Redesigning a nanobody against an antibiotic biosynthesis monooxygenase

Our target is an antibiotic biosynthesis monooxygenase from Bacteroidota: MKKLTIVAKLKAQKGKESETRKALEALIPITLKEEGCLEYRLHVNTDNEGEFMFYENWTSHDLWQKHMNNTHLQDFVAKMDQFVDGDIDLSTWFEG

Our starting nanobody, numbered sequentially rather than by an antibody scheme, is: EVQLVESGGGLVQAGGSLRLSCVASGITFSKTRMAWYRQPPGNERDWVATIWNGLAFAADSVKGRFTVSRDNAKNTLYLQMNSLEPEDTATYYCWDSKNKIWGQGTLVTVSS

Folding the sequences together gives this model.
């Protein structure tokens, strides 16, 4: 199985920047304990504090899919329309 | 103009199945995060399921029984509902996160 890199970018709704950041930060400690999680880092855009990016590395695509089905992710997905603006730009990568 | 039209609701006995459809127009369907919500009589609208970039998510109360999917060629979002319970009785709405638009809803009634 190939190591999988995830880049997920999103924007908070106007006025929801702090709420969005807190929701994203809450995912970090739980996700780092999951099987296959090698790296799970939140970034904030240097020009816009309401734009966020997760940089993630996983041992396999299957374990990343398991992560996406875990309770903490489901809880986030259930609420994200309340504070995230528009779609999340999620892409997957292998090392070249 | 962006529009979402739900269909497939109706009366079904407990243990039965229904397949809901949401036909979208005026959007680039394959890139849009789409969701199903439901509003039980006299209650607030609750999240049911989301399809996001090829991934499907469902609320714990329906996990294993309901499956969200989409057909990009038909601009259609589906909710397959199996093992229906009276507690699943609600008006079901589809939701487009990009345009922030709700459909008009389709009523599902599950009788015992």
């Amino acid at each position: 199985m190939k190591k999988l890199t995830i880049v997920a970018k999103l924007k908070a709704q106007k006025g929801k920047e702090s709420e969005t950041r807190k929701a994203l930060e809450a995912l970090i400690p739980i996700t780092l304990k999951e099987e296959g999680c090698l790296e799970y880092r939140l970034h904030v855009n240097t020009d816009n504090e309401g734009e966020f990016m997760f940089y993630e590395n996983w041992t396999s695509h299957d374990l990343w899919q398991k992560h996406m089905n875990n309770t903490h992710l489901q809880d986030f997905v259930a609420k994200m329309d309340q504070f995230v603006d528009g779609d999340i730009d999620l892409s997957t990568w292998f090392e070249g | 103009e962006v529009q979402l039209v739900e269909s497939g609701g109706g009366l079904v006995q407990a243990g039965g199945s229904l397949r809901l459809s949401c036909v979208a127009s005026g959007i680039t369907f394959s890139k849009t995060r789409m969701a199903w919500y439901r509003q039980p009589p006299g209650n607030e609208r609750d999240w049911v399921a989301t399809i996001w970039n090829g991934l499907a998510f469902a609320a714990d109360s329906v996990k294993g029984r309901f499956t969200v999917s989409r057909d990009n060629a038909k601009n259609t979002l589906y909710l397959q509902m199996n093992s229906l319970e009276p507690e699943d009785t609600a008006t079901y709405y589809c939701w487009d996160s990009k345009n922030k638009i709700w459909g008009q809803g389709t009523l599902v009634t599950v009788s015992s």

Every structure and outcome here is a computational prediction, and none comes from an assay.

Our first variant makes three replacements in the binder: R33K, T50S and K98R. R33, in CDR1, forms a salt bridge with target D81, rests against M80 and hydrogen-bonds to G86 and D87. T50 lies against target V77, and K98 grazes target G86 and D87. Per the model, binding falls far below that of the start, our running best. No reliable bound arrangement emerges, so we cannot say which contact matters.

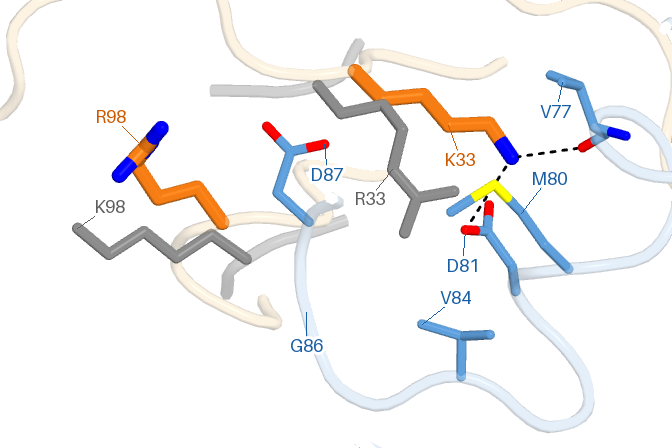
R33K and K98R near target M80, D81 and D87, with old side chains gray, new ones orange and target residues blue. Each close-up shows one of several predicted models, with close polar atoms joined by dashes; the text follows the consensus of the predictions, so the two can differ.

Next comes L55F in CDR2, where the leucine touches the target's helical residues W64 and M68. This replacement is predicted to make the binder bind better. The phenylalanine keeps both partners and adds target Q65, while binder W52 gains contact with target V77. The broader ring probably covers more of the helix. We carry F55 forward.

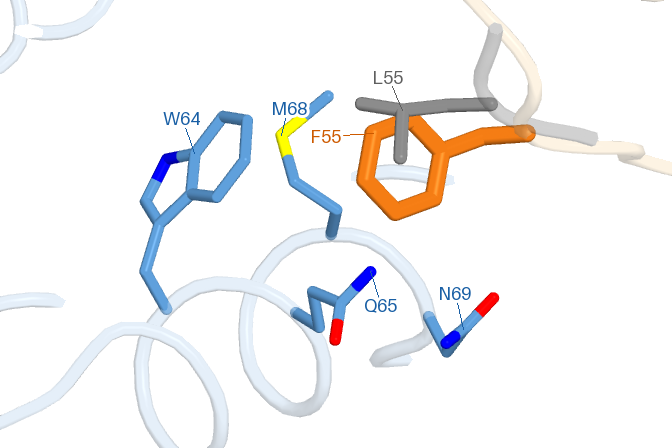
L55F beside target W64, Q65 and M68.

Now take N53S with S97D. N53 only brushes target L90, and S97, in CDR3, brushes target D81, G86 and D87. In silico, the pair should lower affinity sharply. The model finds no convincing complex. A new aspartate beside the target's aspartates may be repelled, though N53S could contribute.

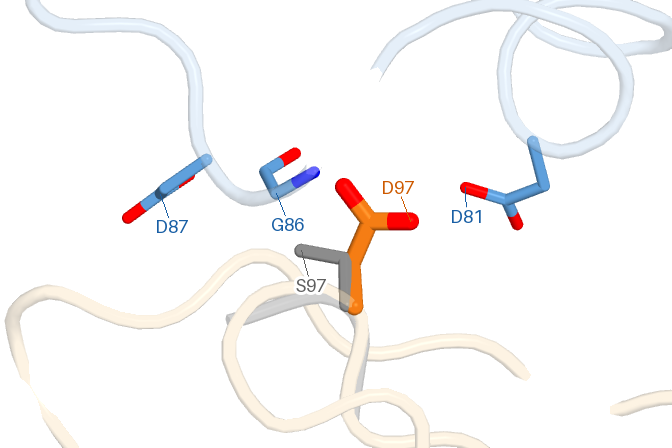
S97D, overlaid on the earlier design's pose, near target D81, G86 and D87.

We turn to T32V, R33K and F57L. T32 skims target D87, R33 holds its salt bridge to target D81, and F57 lies against target Q74 and V77. Modelled binding drops far below the running best. With no dependable structure, we cannot apportion the loss among the replacements.

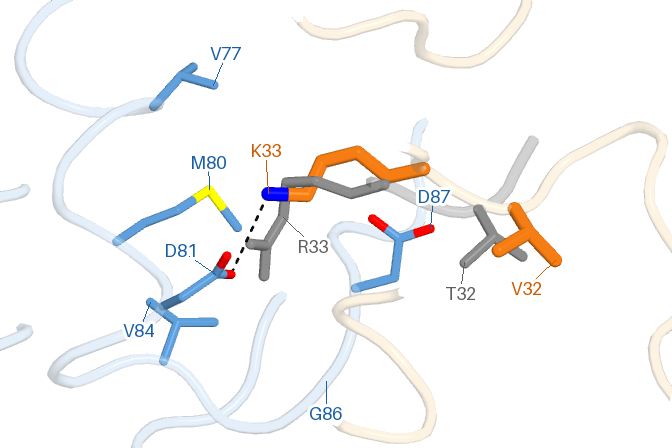
R33K and T32V near target M80, D81 and D87.

What about S97R alone, replacing the serine at the edge of target D81, G86 and D87? The prediction is a much worse binder, with no settled position on the target. A positive charge might seem suited to this acidic patch, so the likelier trouble is arginine's bulk.

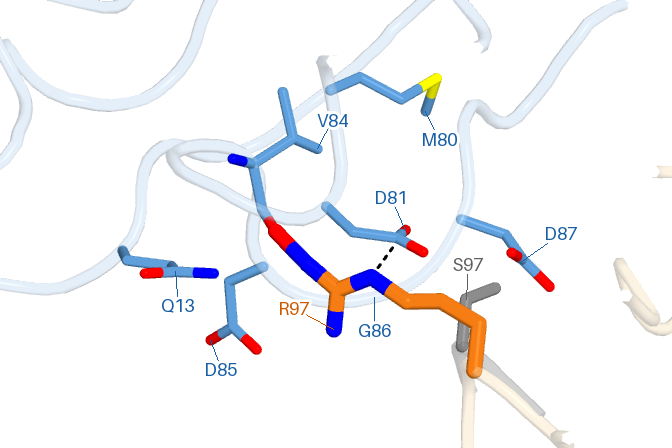
S97R near target D81, D85, G86 and D87.

The next variant pairs F55L with W95Y. F55 covers target W64, Q65 and M68, and W95 hydrogen-bonds to target D81. By computation, affinity should fall steeply. The leucine retains only target M68, and the tyrosine hardly reaches D81. Both losses plausibly hurt, and a new salt bridge from binder R33 to target D87 does not make up for them.

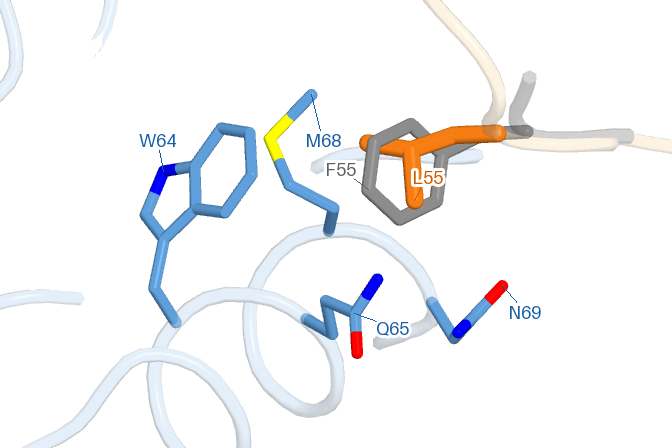
F55L beside target W64, Q65 and M68.

Consider T32H, T50W and F55S together. T32 lightly touches target D87, T50 meets target V77, and F55 leans on the target helix around M68. Per the model, binding moves far downward. There is no trustworthy complex to inspect, but serine may give up helix coverage, and tryptophan may crowd V77.

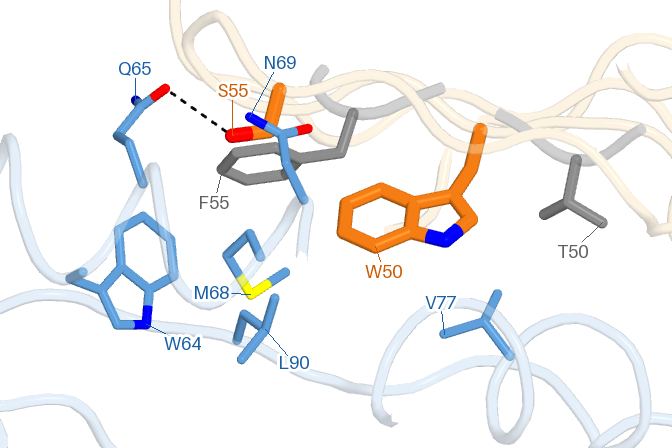
F55S and T50W near target W64, M68 and V77.

Now we combine R33K, A58T and S97H. R33 engages target M80, D81, G86 and D87, the backbone of A58 hydrogen-bonds to target Q74, and S97 sits loosely by the acidic patch. The variant is predicted to bind much worse, and the model cannot place it reliably. R33K has never appeared alone, and a bulky histidine at 97 is just as plausible a cause.

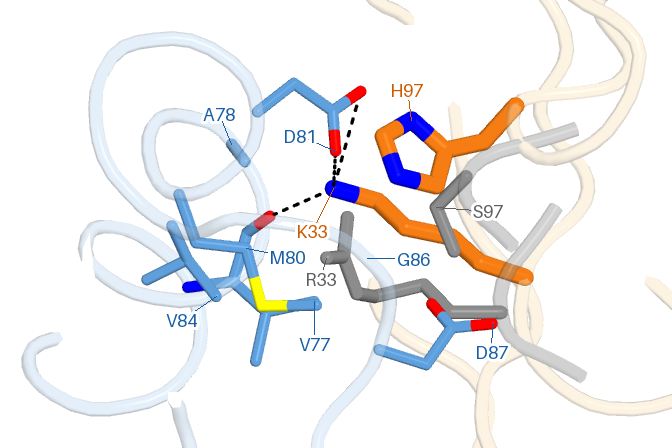
R33K and S97H near target D81, G86 and D87.

Here is F57L by itself, replacing the CDR2 ring that lies on target Q74 and V77. In silico, it should greatly reduce affinity. No clear binding mode survives. Leucine is still hydrophobic, which suggests that this helical surface needs the reach or flat face of an aromatic ring.

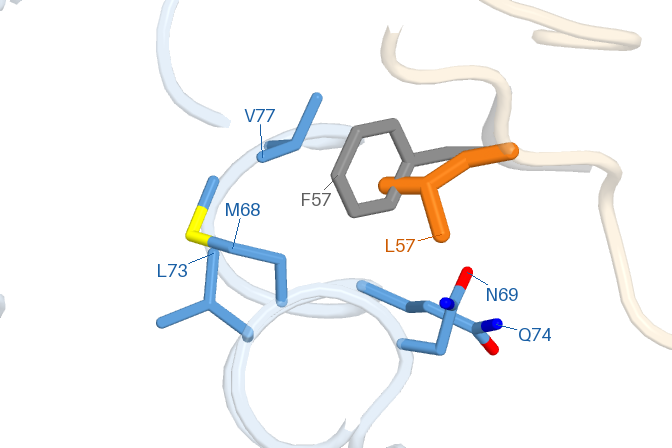
F57L near target M68, Q74 and V77.

Staying in CDR2, we try N53M, F55T and F57Q. N53 grazes target L90, F55 contacts target W64, Q65 and M68, and F57 contacts target Q74 and V77. Computed binding sinks far beneath the running best. The complex is uncertain, but removing both rings probably strips away much of the packing against the helices.

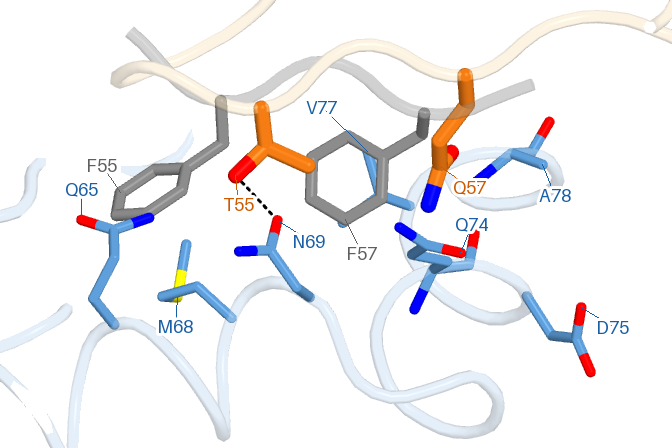
F57Q and F55T near target Q65, M68, Q74 and V77.

Over in CDR3, we have S97N with K98Y. S97 skirts target D81, G86 and D87, while K98 now rests on D87. Together they are predicted to make binding much worse. The asparagine touches target G86 and hydrogen-bonds to its backbone, but the tyrosine scarcely meets D87. Losing lysine's contact and charge, or enlarging residue 97, may outweigh the new bond.

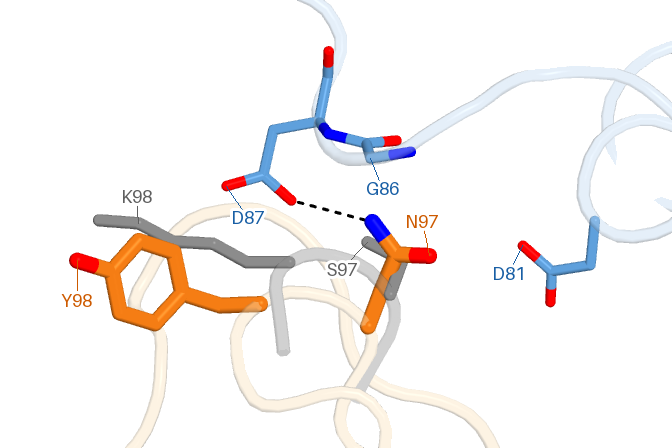
S97N and K98Y beside target D81, G86 and D87.

Next are F55Y and S97I, changing the ring on target W64, Q65 and M68 and the serine near target G86 and D87. In silico, affinity should drop heavily. No credible arrangement is found. Isoleucine fits the pattern of excess bulk at 97, so we cannot judge tyrosine at 55 separately.

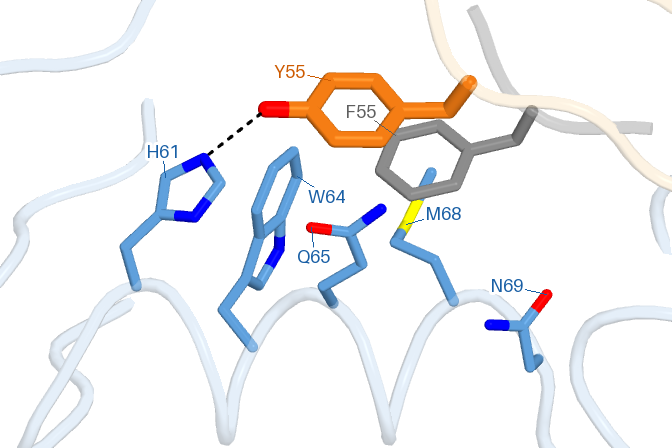
F55Y beside target W64, Q65 and M68.

Now F57Y adds a hydroxyl to the ring that meets target Q74 and V77. Per the model, binding moves upward. The tyrosine preserves those contacts and hydrogen-bonds to the backbone of target M68. It likely gains a polar anchor without sacrificing aromatic packing. Y57 joins F55 in the running best.

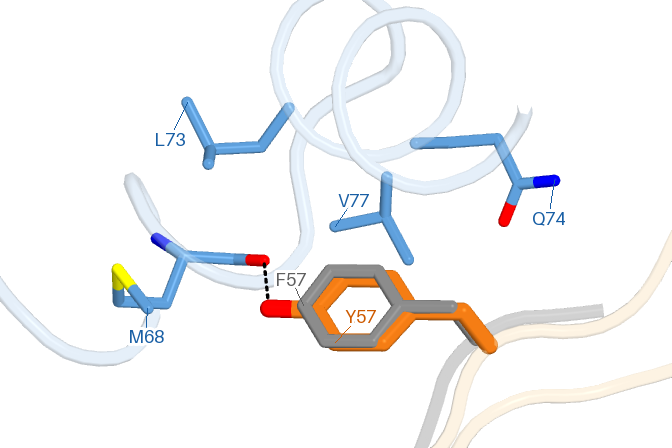
F57Y among target M68, L73, Q74 and V77.

From there we try R33P and S97R. R33 has its usual contacts, including a hydrogen bond from its own backbone to target D87, and S97 now also bonds to D87. The predicted result is a far weaker binder, without a well-defined complex. Proline cannot donate a backbone hydrogen bond, which may matter, and arginine at 97 has already fared badly alone.

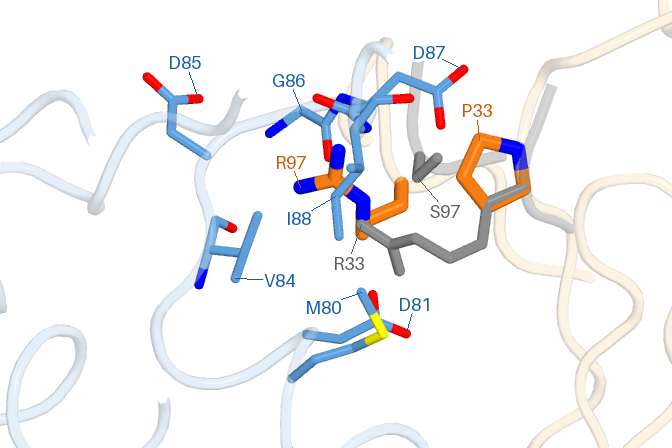
S97R and R33P, overlaid on the earlier design's pose, near target M80, D81 and D87.

Another variant combines K31A and Y57R. K31 just reaches target D87, while Y57 bonds to target M68 and lies over Q74 and V77. Computationally, this should cut affinity severely. The binder's placement is unresolved, but losing the ring at 57 is the likelier cause, given what we saw with leucine.

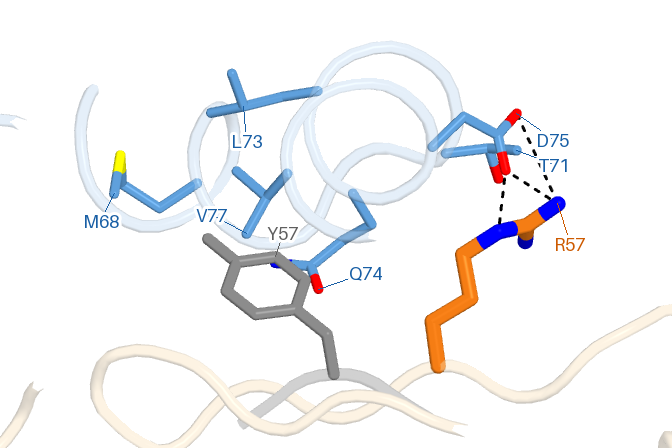
Y57R near target M68, Q74 and V77.

Then we come to G54E with S97A. G54 has no consistent target contact, and S97 hydrogen-bonds to target D87. Modelled binding rises above the running best. The glutamate brushes target H61, W64 and Q65, the alanine only grazes target G86 and D87, and binder K100 gains contact with G86. These contacts do not clearly explain the gain, though serine's hydroxyl appears dispensable. We keep both replacements.

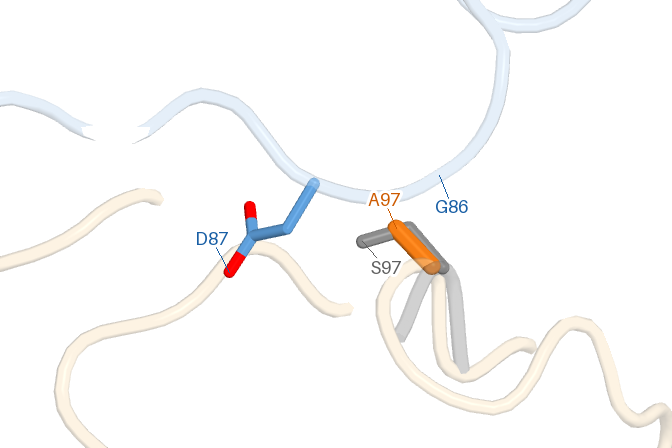
S97A beside target G86 and D87.

Now take R33I, N53R and A58Y. Here R33 forms salt bridges with target D81 and D87, alongside its hydrogen bonds and its contact with M80. N53 skims target L90, and the backbone of A58 bonds to target Q74. The set is predicted to make the binder bind better, and it is carried forward.

I33 keeps the backbone bond to target D87 and nestles against M80, D87 and I88. R53 lies along target L90 and bonds to its backbone, while Y58 retains the bond to target Q74. Elsewhere, binder Y57 reaches target L73, binder A97 settles against target D87 with a backbone-to-backbone bond, and binder K100 loses packing against target D85. Hydrophobic contact and backbone bonding may more than repay the lost salt bridges, but no single replacement can take the credit.

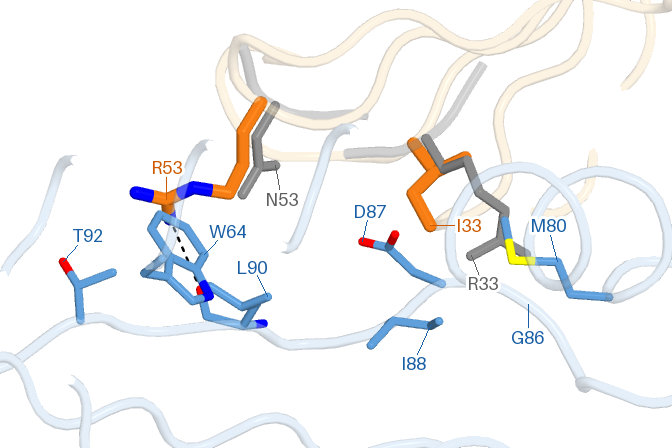
R33I and N53R near target M80, D87, I88 and L90.

That gives us the overall best, predicted to bind far better than the start, with a confidently modelled interface. It carries R33I, N53R, G54E, L55F, F57Y, A58Y and S97A: EVQLVESGGGLVQAGGSLRLSCVASGITFSKTIMAWYRQPPGNERDWVATIWREFAYYADSVKGRFTVSRDNAKNTLYLQMNSLEPEDTATYYCWDAKNKIWGQGTLVTVSS

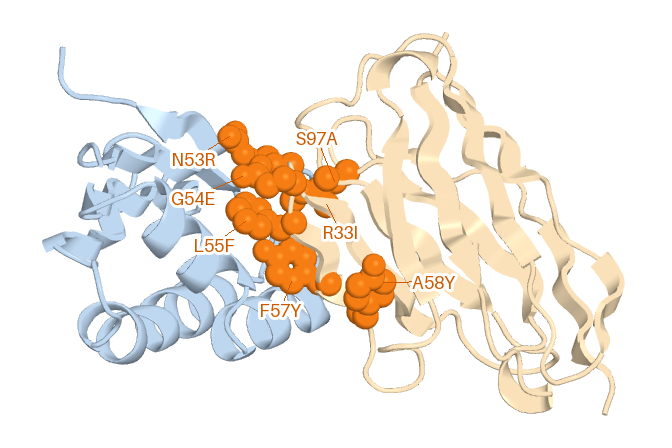
The whole final complex, with the target pale blue, the binder pale orange and side chains that differ from the start as orange spheres.

So what does this target want? Most clearly, the predictions favor aromatic CDR2 side chains on its helices: phenylalanine at 55 against target W64, Q65 and M68, and tyrosine at 57 against target L73, Q74 and V77, with a bond to the M68 backbone. Binder W52 spans target M68, V77, I88 and L90, while binder Y37, W47 and T50 meet target D81, A78 and V77, respectively, although none of these is tested alone.

Along the target's acidic loop and neighboring strand, the favored design uses backbone bonds from binder I33 and A97, places R53 on target L90, and keeps lysines at 98 and 100 beside target D87 and D85. Its E54 also hydrogen-bonds to target Q65 on the helix. Those choices are supported only in combination.

The predictions argue against removing the rings at 55 and 57, and against anything larger than serine at 97, even with a complementary charge. Lysine and proline at 33 appear only in losing combinations, yet isoleucine there suggests that close packing with an intact backbone bond can serve without a positive charge.